# Designing a minibinder against the anti-sigma F factor antagonist

The binder covered a largely helical surface of the anti-sigma F factor antagonist from Eubacteriales, where a patch of hydrophobic side chains was bordered by charged ones. It was a 69-residue minibinder with three helices.

Target sequence: MHVKFQMTDDILIASVFGELDHHSAAAVRDEIDQTMEAFQCRHLILDFEKVTFMDSSGIGVVLGRYNKVTRKDGRIFLAGCSEFVEKILYMAGVFSLVDRQKNVQDALCLLKGQRQMQMEVSASGE

Starting binder: SEDDFTEEELEMIFGPEYFKKRLERMKKAREEGEEEALKELEEEAKKIQEEHKKNLKEAMKKREEKANQ

The two are predicted to dock like this:
């Protein structure tokens, strides 16, 4: 499974697993977009704790979600990036636009000031 | 979609194929435990980061101007 979803209120948490690159980027993008629309979420947390590598296609997914979310006055966070992935994103200049947080819990606290609610929607990955 | 950057736009932001090759070299160096190569690649990346930030800001501004027409 490349992406796993959790949600609380109007916040979607997308947990991405493995490499976010030209092989996986389109599927990850499409699943995030479809889930955001299906559940009418305004805010997005990209949980990158299990992301091991990114290329320019993966960076494009992040930037595209930034455009989409901010156009609708939502907030987007990158959460839990490894040191290696942070170096890639730093080199690309992404952090001049997209905010990062240490983990998903910190991002949730900023958005709502509430503890994470236990509502889980599994992406089938079909 | 309109929100997504095309591959051509990403190439304009990050430069030619050089950026893609650098990322693949960093991946390989990490996988093979080449710590000194990683440090050298990271130092060179700092030199180009400001150019990427500038190009990204210009791309976002261009998209914003188009949306306001």
């Amino acid at each position: 499974m490349h992406v796993k979803f959790q949600m609380t209120d109007d916040i979607l948490i997308a947990s991405v697993f493995g490499e976010l690159d030209h092989h996986s980027a389109a599927a990850v993008r499409d699943e995030i977009d479809q889930t955001m629309e299906a559940f009418q979420c305004r805010h997005l947390i990209l949980d990158f704790e299990k992301v091991t590598f990114m290329d320019s296609s993966g960076i494009g997914v992040v930037l595209g979600r930034y455009n989409k979310v901010t156009r609708k006055d939502g907030r987007i966070f990158l959460a839990g990036c490894s040191e290696f992935v942070e170096k890639i994103l730093y080199m690309a200049g992404v952090f001049s636009l997209v905010d990062r947080q240490k983990n998903v819990q910190d991002a949730l606290c900023l958005l709502k000031g509430q503890r994470q609610m236990q509502m889980e929607v599994s992406a089938s990955g079909e | 979609s309109e929100d997504d950057f095309t591959e051509e736009e990403l190439e304009m932001i990050f430069g030619p194929e050089y950026f893609k090759k650098r990322l693949e070299r960093m991946k390989k160096a990490r996988e093979e435990g080449e710590e000194e190569a990683l440090k050298e690649l990271e130092e060179e990346a700092k030199k180009i980061q400001e150019e990427h930030k500038k190009n990204l800001k210009e791309a976002m501004k261009k998209r914003e101007e188009k949306a306001n027409q």

All structures and binding outcomes here came from computation, and none was measured in an experiment. A script chose the replacements and applied them to the current lead, the best design up to that point.

At the start, the binder's N-terminal loop lay against target L63, R65, N67, K68 and R71. Helix 1 touched target I59, G60 and A92, helix 2 crossed target F53, F84, I88 and M91, and helix 3 ran from target K87 past Y90 and M91 to L97 and Y66.

## 1. A45E/K53Q

In binder helix 3, A45 rested against target M91, and K53 against target S96. With both replaced, the design was predicted to bind far more tightly and became the current lead. E45 kept the contact with target M91, reached Y90 and formed a salt bridge with K87, while Q53 stayed on target S96. The new charge pair plausibly helped, although neither replacement was tested alone.

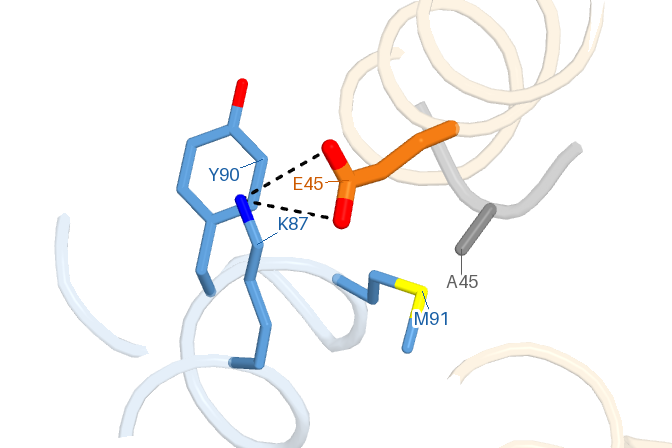
A45E, with the old side chain in gray, the new one in orange and target K87, Y90 and M91 in blue. In every panel, a dashed line is a polar contact in that particular model; the text follows the consensus of the predictions, so the two can differ.

## 2. I48V/Q49S

Also in helix 3, I48 grazed target M91, and Q49 lay against target Y90 and M91. This design was expected to be a much weaker binder and could not be placed reliably on the target. Shortening both side chains may have left target M91 less well covered.

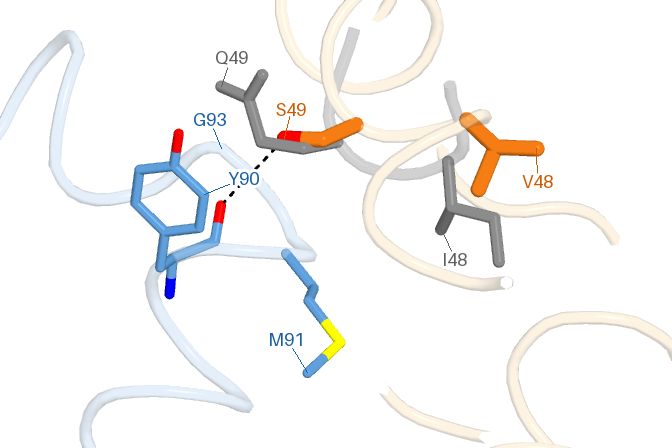
I48V/Q49S beside target Y90, M91 and G93.

## 3. R22E

R22, in helix 2, leaned on target M91. Reversing its charge made predicted binding far weaker, with no dependable model of the complex. Glutamate may have lacked the reach of arginine's long side chain, or repelled the binder's own acidic residues.

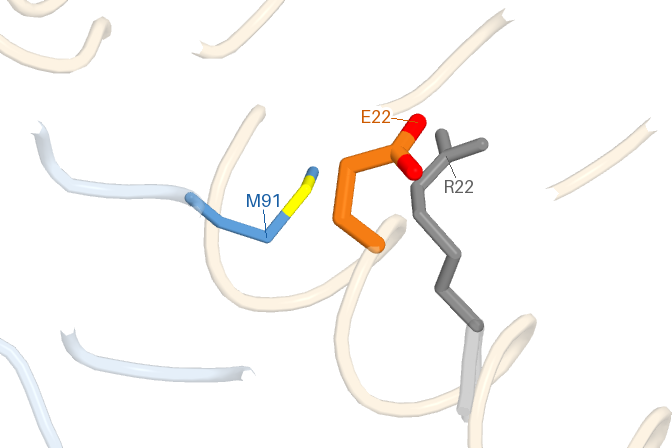
R22E next to target M91.

## 4. L10H

L10, in helix 1, sat over target G60. The histidine design was predicted to bind much more weakly, and its position was uncertain. Glycine leaves the target's backbone exposed, and a polar ring probably fitted there less well than leucine.

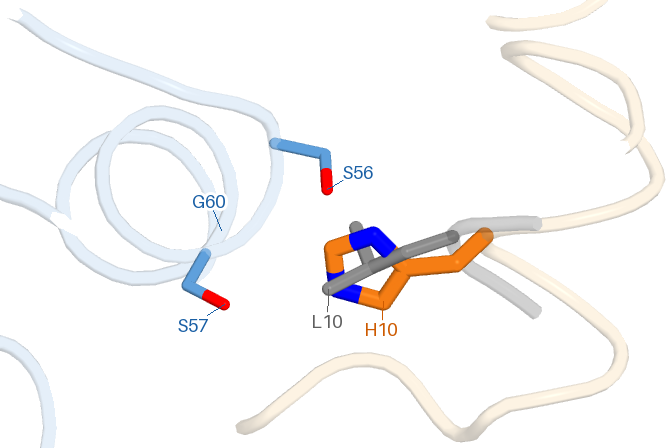
L10H near target S56, S57 and G60.

## 5. D3G/H52F

Loop residue D3 touched target N67 and K68 and formed a salt bridge with R71. H52, in helix 3, hydrogen-bonded to the backbone of target M91 and touched A92. Predicted binding fell sharply, and no clear binding mode emerged. Glycine cannot form the salt bridge, nor phenylalanine's side chain the hydrogen bond, so either loss could have mattered.

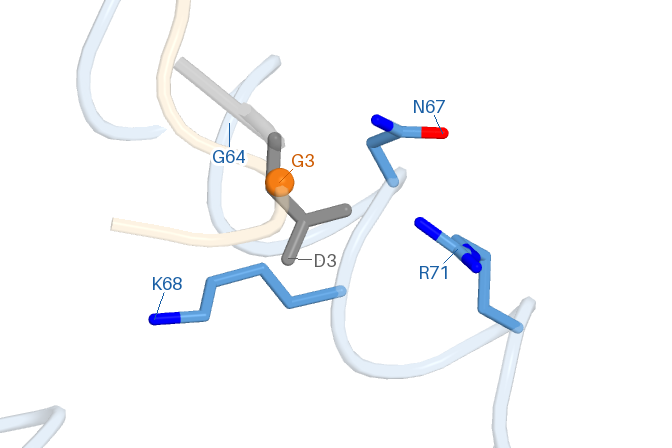
D3G with target G64, N67, K68 and R71.

## 6. F14I/Q49L

F14, in helix 1, contacted target I59 and A92, while Q49 met target Y90 and M91. The result was expected to be a far weaker binder, with no trustworthy placement. Both new side chains were hydrophobic, suggesting that this property alone was not enough here.

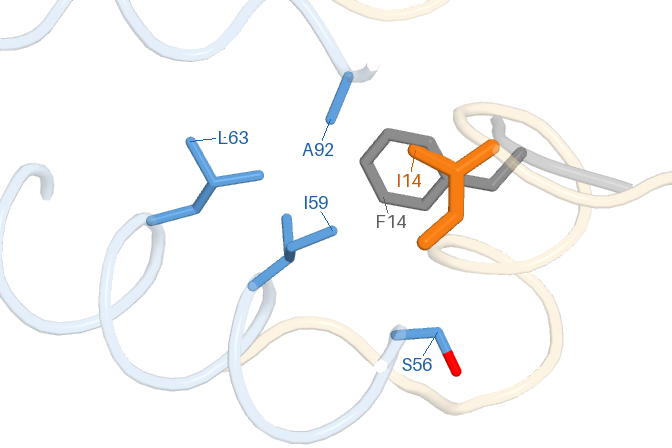
F14I among target S56, I59, L63 and A92.

## 7. D3L/L23F

D3 paired with target R71, and L23, in helix 2, nestled among target F84, K87, I88 and M91. The design was predicted to bind much more weakly, and its contacts could not be assigned. The lost charge or crowding by the larger ring may have been responsible.

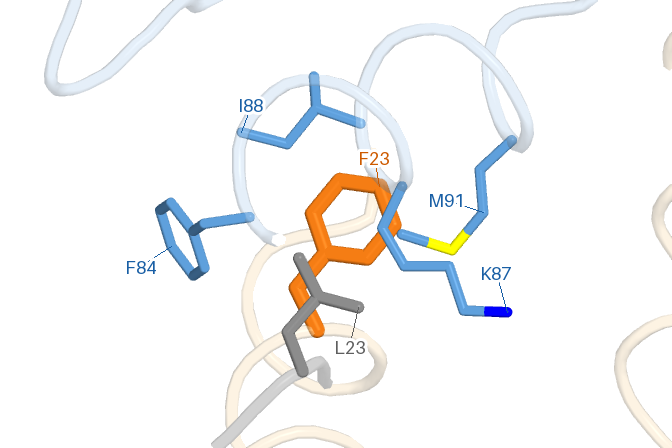
L23F overlaid on the earlier design's pose, with target F84, K87, I88 and M91.

## 8. Q49V

Q49, against target Y90 and M91, was now replaced alone. Valine was expected to make a much weaker binder. It still touched both residues, while binder F19 lost target I88 and binder Q53 gained target G93. These small shifts did not explain the drop, though the site may favor glutamine's combination of length and a polar tip.

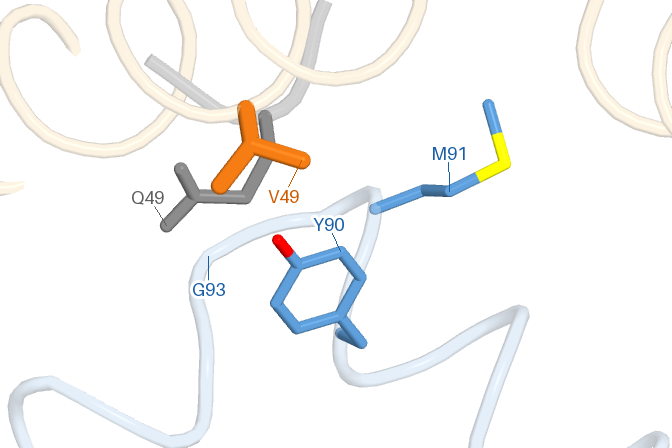
Q49V beside target Y90, M91 and G93.

## 9. Q49W/L56F

Along helix 3, Q49 adjoined target Y90 and M91, and L56 contacted target L63 and L97. Predicted affinity was far lower, and the arrangement of the complex was uncertain. Either aromatic ring might have been too bulky for the helix to sit closely.

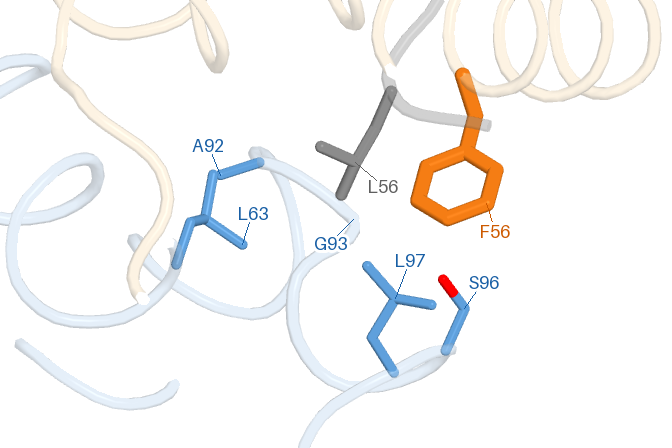
L56F overlaid on the earlier design's pose, with target L63, A92, G93, S96 and L97.

## 10. F19M/Q49Y

F19, in helix 2, covered target I59, I88, M91 and A92, while Q49 bordered target Y90 and M91. This design was predicted to bind much more weakly and had no reliable orientation. Removing a ring from the hydrophobic center or adding one at position 49 could each have spoiled the fit.

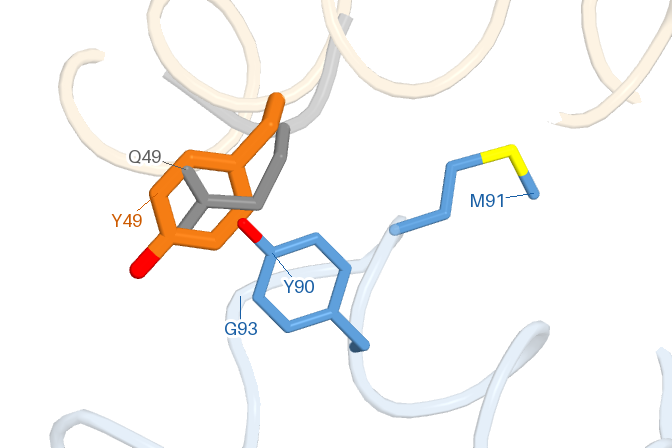
Q49Y near target Y90, M91 and G93.

## 11. P16L

P16, early in helix 2, had no consistent contact with the target. The leucine design was expected to be a stronger binder and became the current lead. L16 only brushed target S56. Elsewhere, binder L23 gained target F53 and D55 and binder M26 gained target F84, while binder L10, F19 and K20 lost contacts. The benefit may have come from a resettling of helix 2 once the rigid proline was gone.

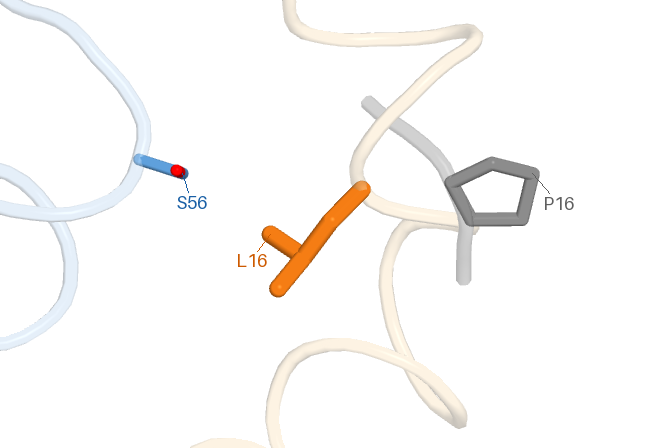
P16L near target S56, with the old binder overlaid on the new pose.

## 12. D3E/L23Y

D3 formed its salt bridge with target R71, and L23 now lay on target F53, D55 and I88. Much weaker binding was predicted, without a credible bound structure. Glutamate kept the charge but lengthened the side chain, and tyrosine added bulk and a hydroxyl, so either may have fitted poorly.

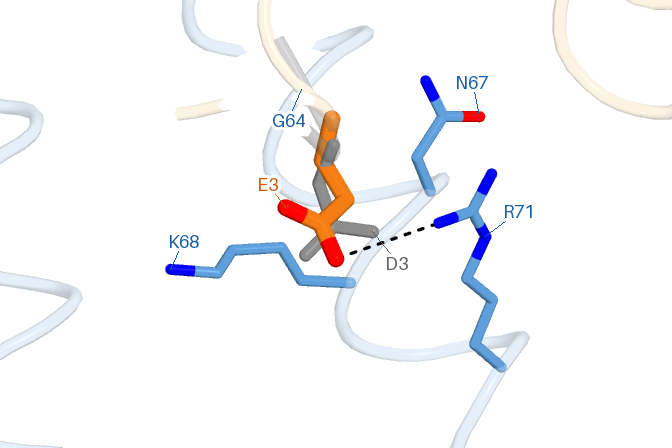
D3E with target G64, N67, K68 and R71.

## 13. L23G/E42Q

L23 touched target F53, D55 and I88, while E42, in helix 3, made a salt bridge with target K87. The design was expected to be a far weaker binder, and its interface was unresolved. Glycine removed a packing side chain and may have loosened the helix, but its effect could not be separated from the lost charge.

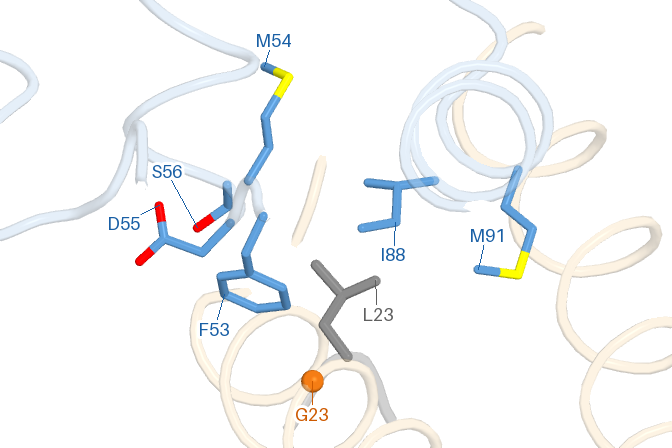
L23G overlaid on the earlier design's pose, with target residues including F53, D55 and I88.

## 14. F5Y/Q49I

Loop residue F5 rested on target L63, and Q49 on target Y90 and M91. The pair was predicted to bind much more weakly, leaving the placement in doubt. Isoleucine may have shared valine's drawbacks at position 49, though the added hydroxyl at position 5 could also have contributed.

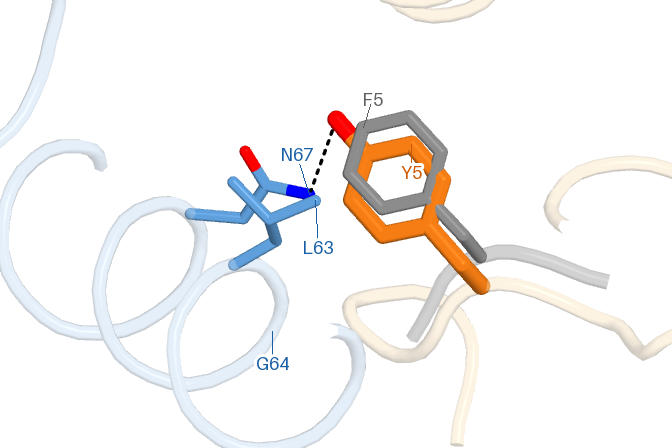
F5Y beside target L63, G64 and N67.

## 15. K27R/R30F

In helix 2, K27 formed a salt bridge with target E19 and touched F53. R30 hydrogen-bonded to the backbone of target T52 and lay against F84. This design was predicted to bind more tightly and became the current lead.

R27 kept the lysine's partners and added target F84, while F30 gave up the hydrogen bond and settled against target E83 and F84. Binder M26 also gained target K87 and I88. Fuller packing around target F84 probably outweighed the lost contacts, but neither replacement could be credited alone.

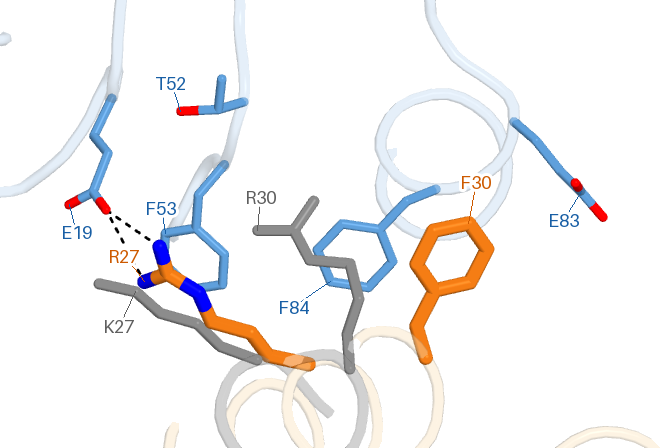
K27R/R30F with target E19, T52, F53, E83 and F84.

## 16. F5L

F5, still on target L63, was replaced alone. The leucine design was expected to be a much weaker binder. L5 kept that contact, so the contacts offered no explanation. Phenylalanine's flat, nonpolar ring may have covered the surface better.

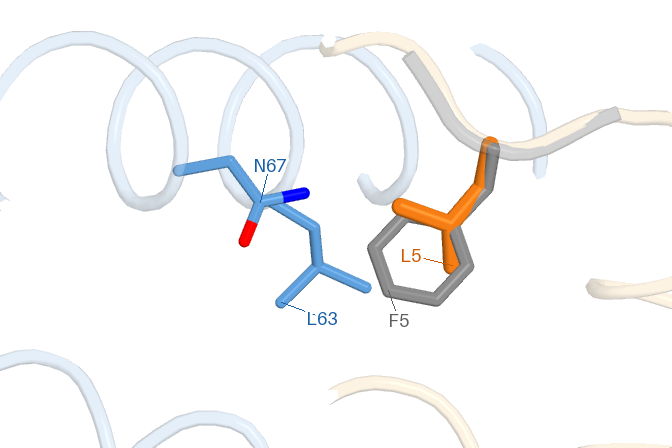
F5L next to target L63 and N67.

## 17. R27E

R27 paired with target E19 and lay across F53 and F84. With glutamate, predicted binding dropped steeply, and no convincing complex was found. The likely cause was that attraction to target E19 had turned into repulsion.

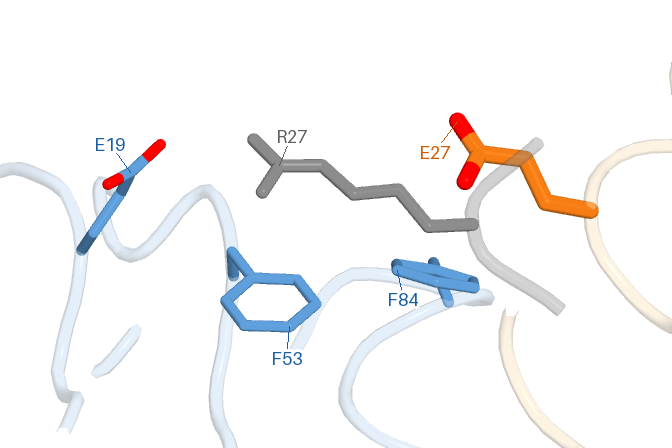
R27E near target E19, F53 and F84.

## 18. M26F/H52N

M26, in helix 2, touched target F84, K87, I88 and M91, and H52 hydrogen-bonded to the backbone of target M91. The design was predicted to bind far more weakly. N52 preserved the hydrogen bond, but F26 lost target I88, and binder R22 and L23 lost target M91 and F53, respectively. A rigid ring may have fitted less well than flexible methionine, although asparagine could have shared the blame.

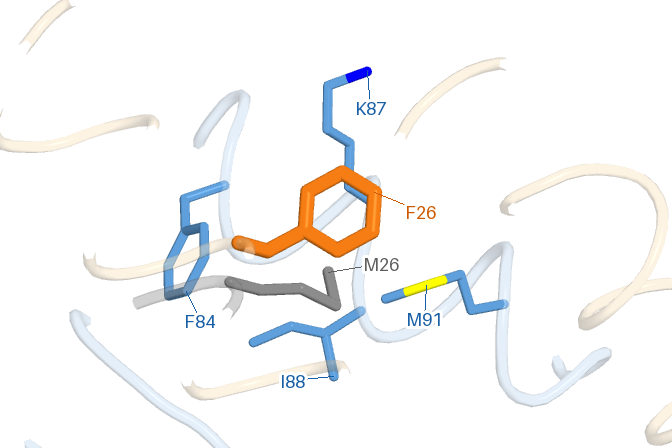
M26F among target F84, K87, I88 and M91.

## 19. R27K/H52L

R27 held the salt bridge to target E19, and H52 the hydrogen bond to the backbone of target M91. This design was expected to be a much weaker binder. K27 stayed on target F53 and F84 without the salt bridge, and L52 only skimmed target Y90 through G93. Either lost polar interaction may have mattered, although lysine had reached target E19 in earlier leads.

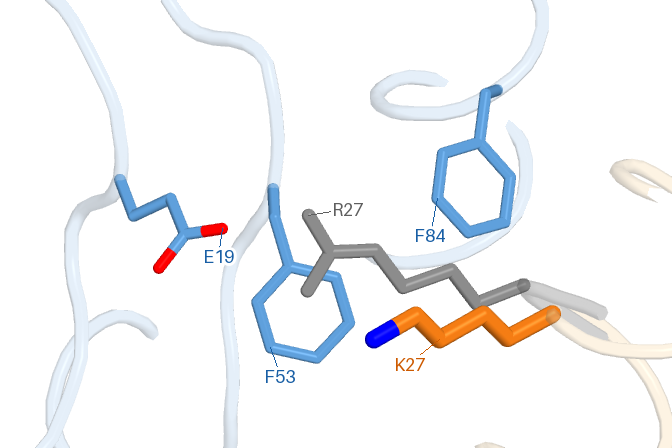
R27K with target E19, F53 and F84.

## The final design

Design 15 was the best overall, carrying P16L/K27R/R30F/A45E/K53Q. It was predicted to bind far more tightly than the starting binder, and its interface was modelled with confidence.

Final binder: SEDDFTEEELEMIFGLEYFKKRLERMRKAFEEGEEEALKELEEEEKKIQEEHQKNLKEAMKKREEKANQ

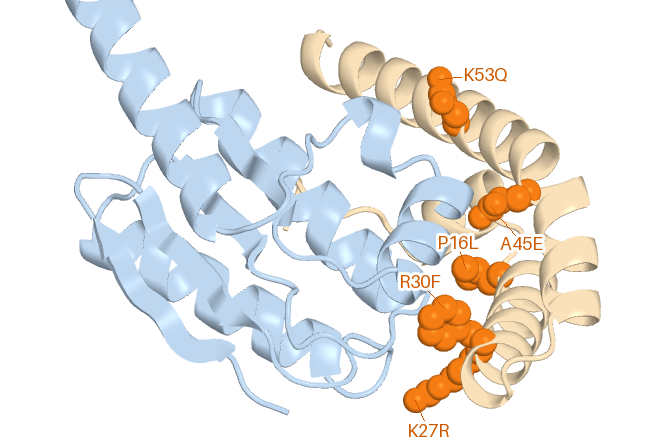
The whole final complex, with the target in pale blue, the binder in pale orange and side chains that differ from the start as orange spheres.

## What this target wants from a binder

The predictions favored closely fitted hydrophobic side chains over the center of the site. Binder F14, F19, L23 and M26 together covered target I59, I88, M91 and A92, while binder F5 and L56 met target L63. Binder R27 and F30 were favored as a pair around target F84, and leucine was preferred to proline at position 16.

Around that center, the favored designs matched charges, with binder D3, D4 and R27 facing target R71, R65 and E19, respectively. They also kept the long polar side chains of R22 and Q49 against target M91, and a hydrogen bond from H52 to its backbone. A45E/K53Q brought the largest predicted gain, although E45 retained only its contact with target Y90 in the final model.

Single replacements argued against negative charge at binder positions 22 and 27, histidine at 10, leucine at 5 and valine at 49. Every design that altered binder D3, L23, Q49 or H52 was also predicted to bind much more weakly. Those residues appeared worth keeping, though most of that evidence came from paired replacements.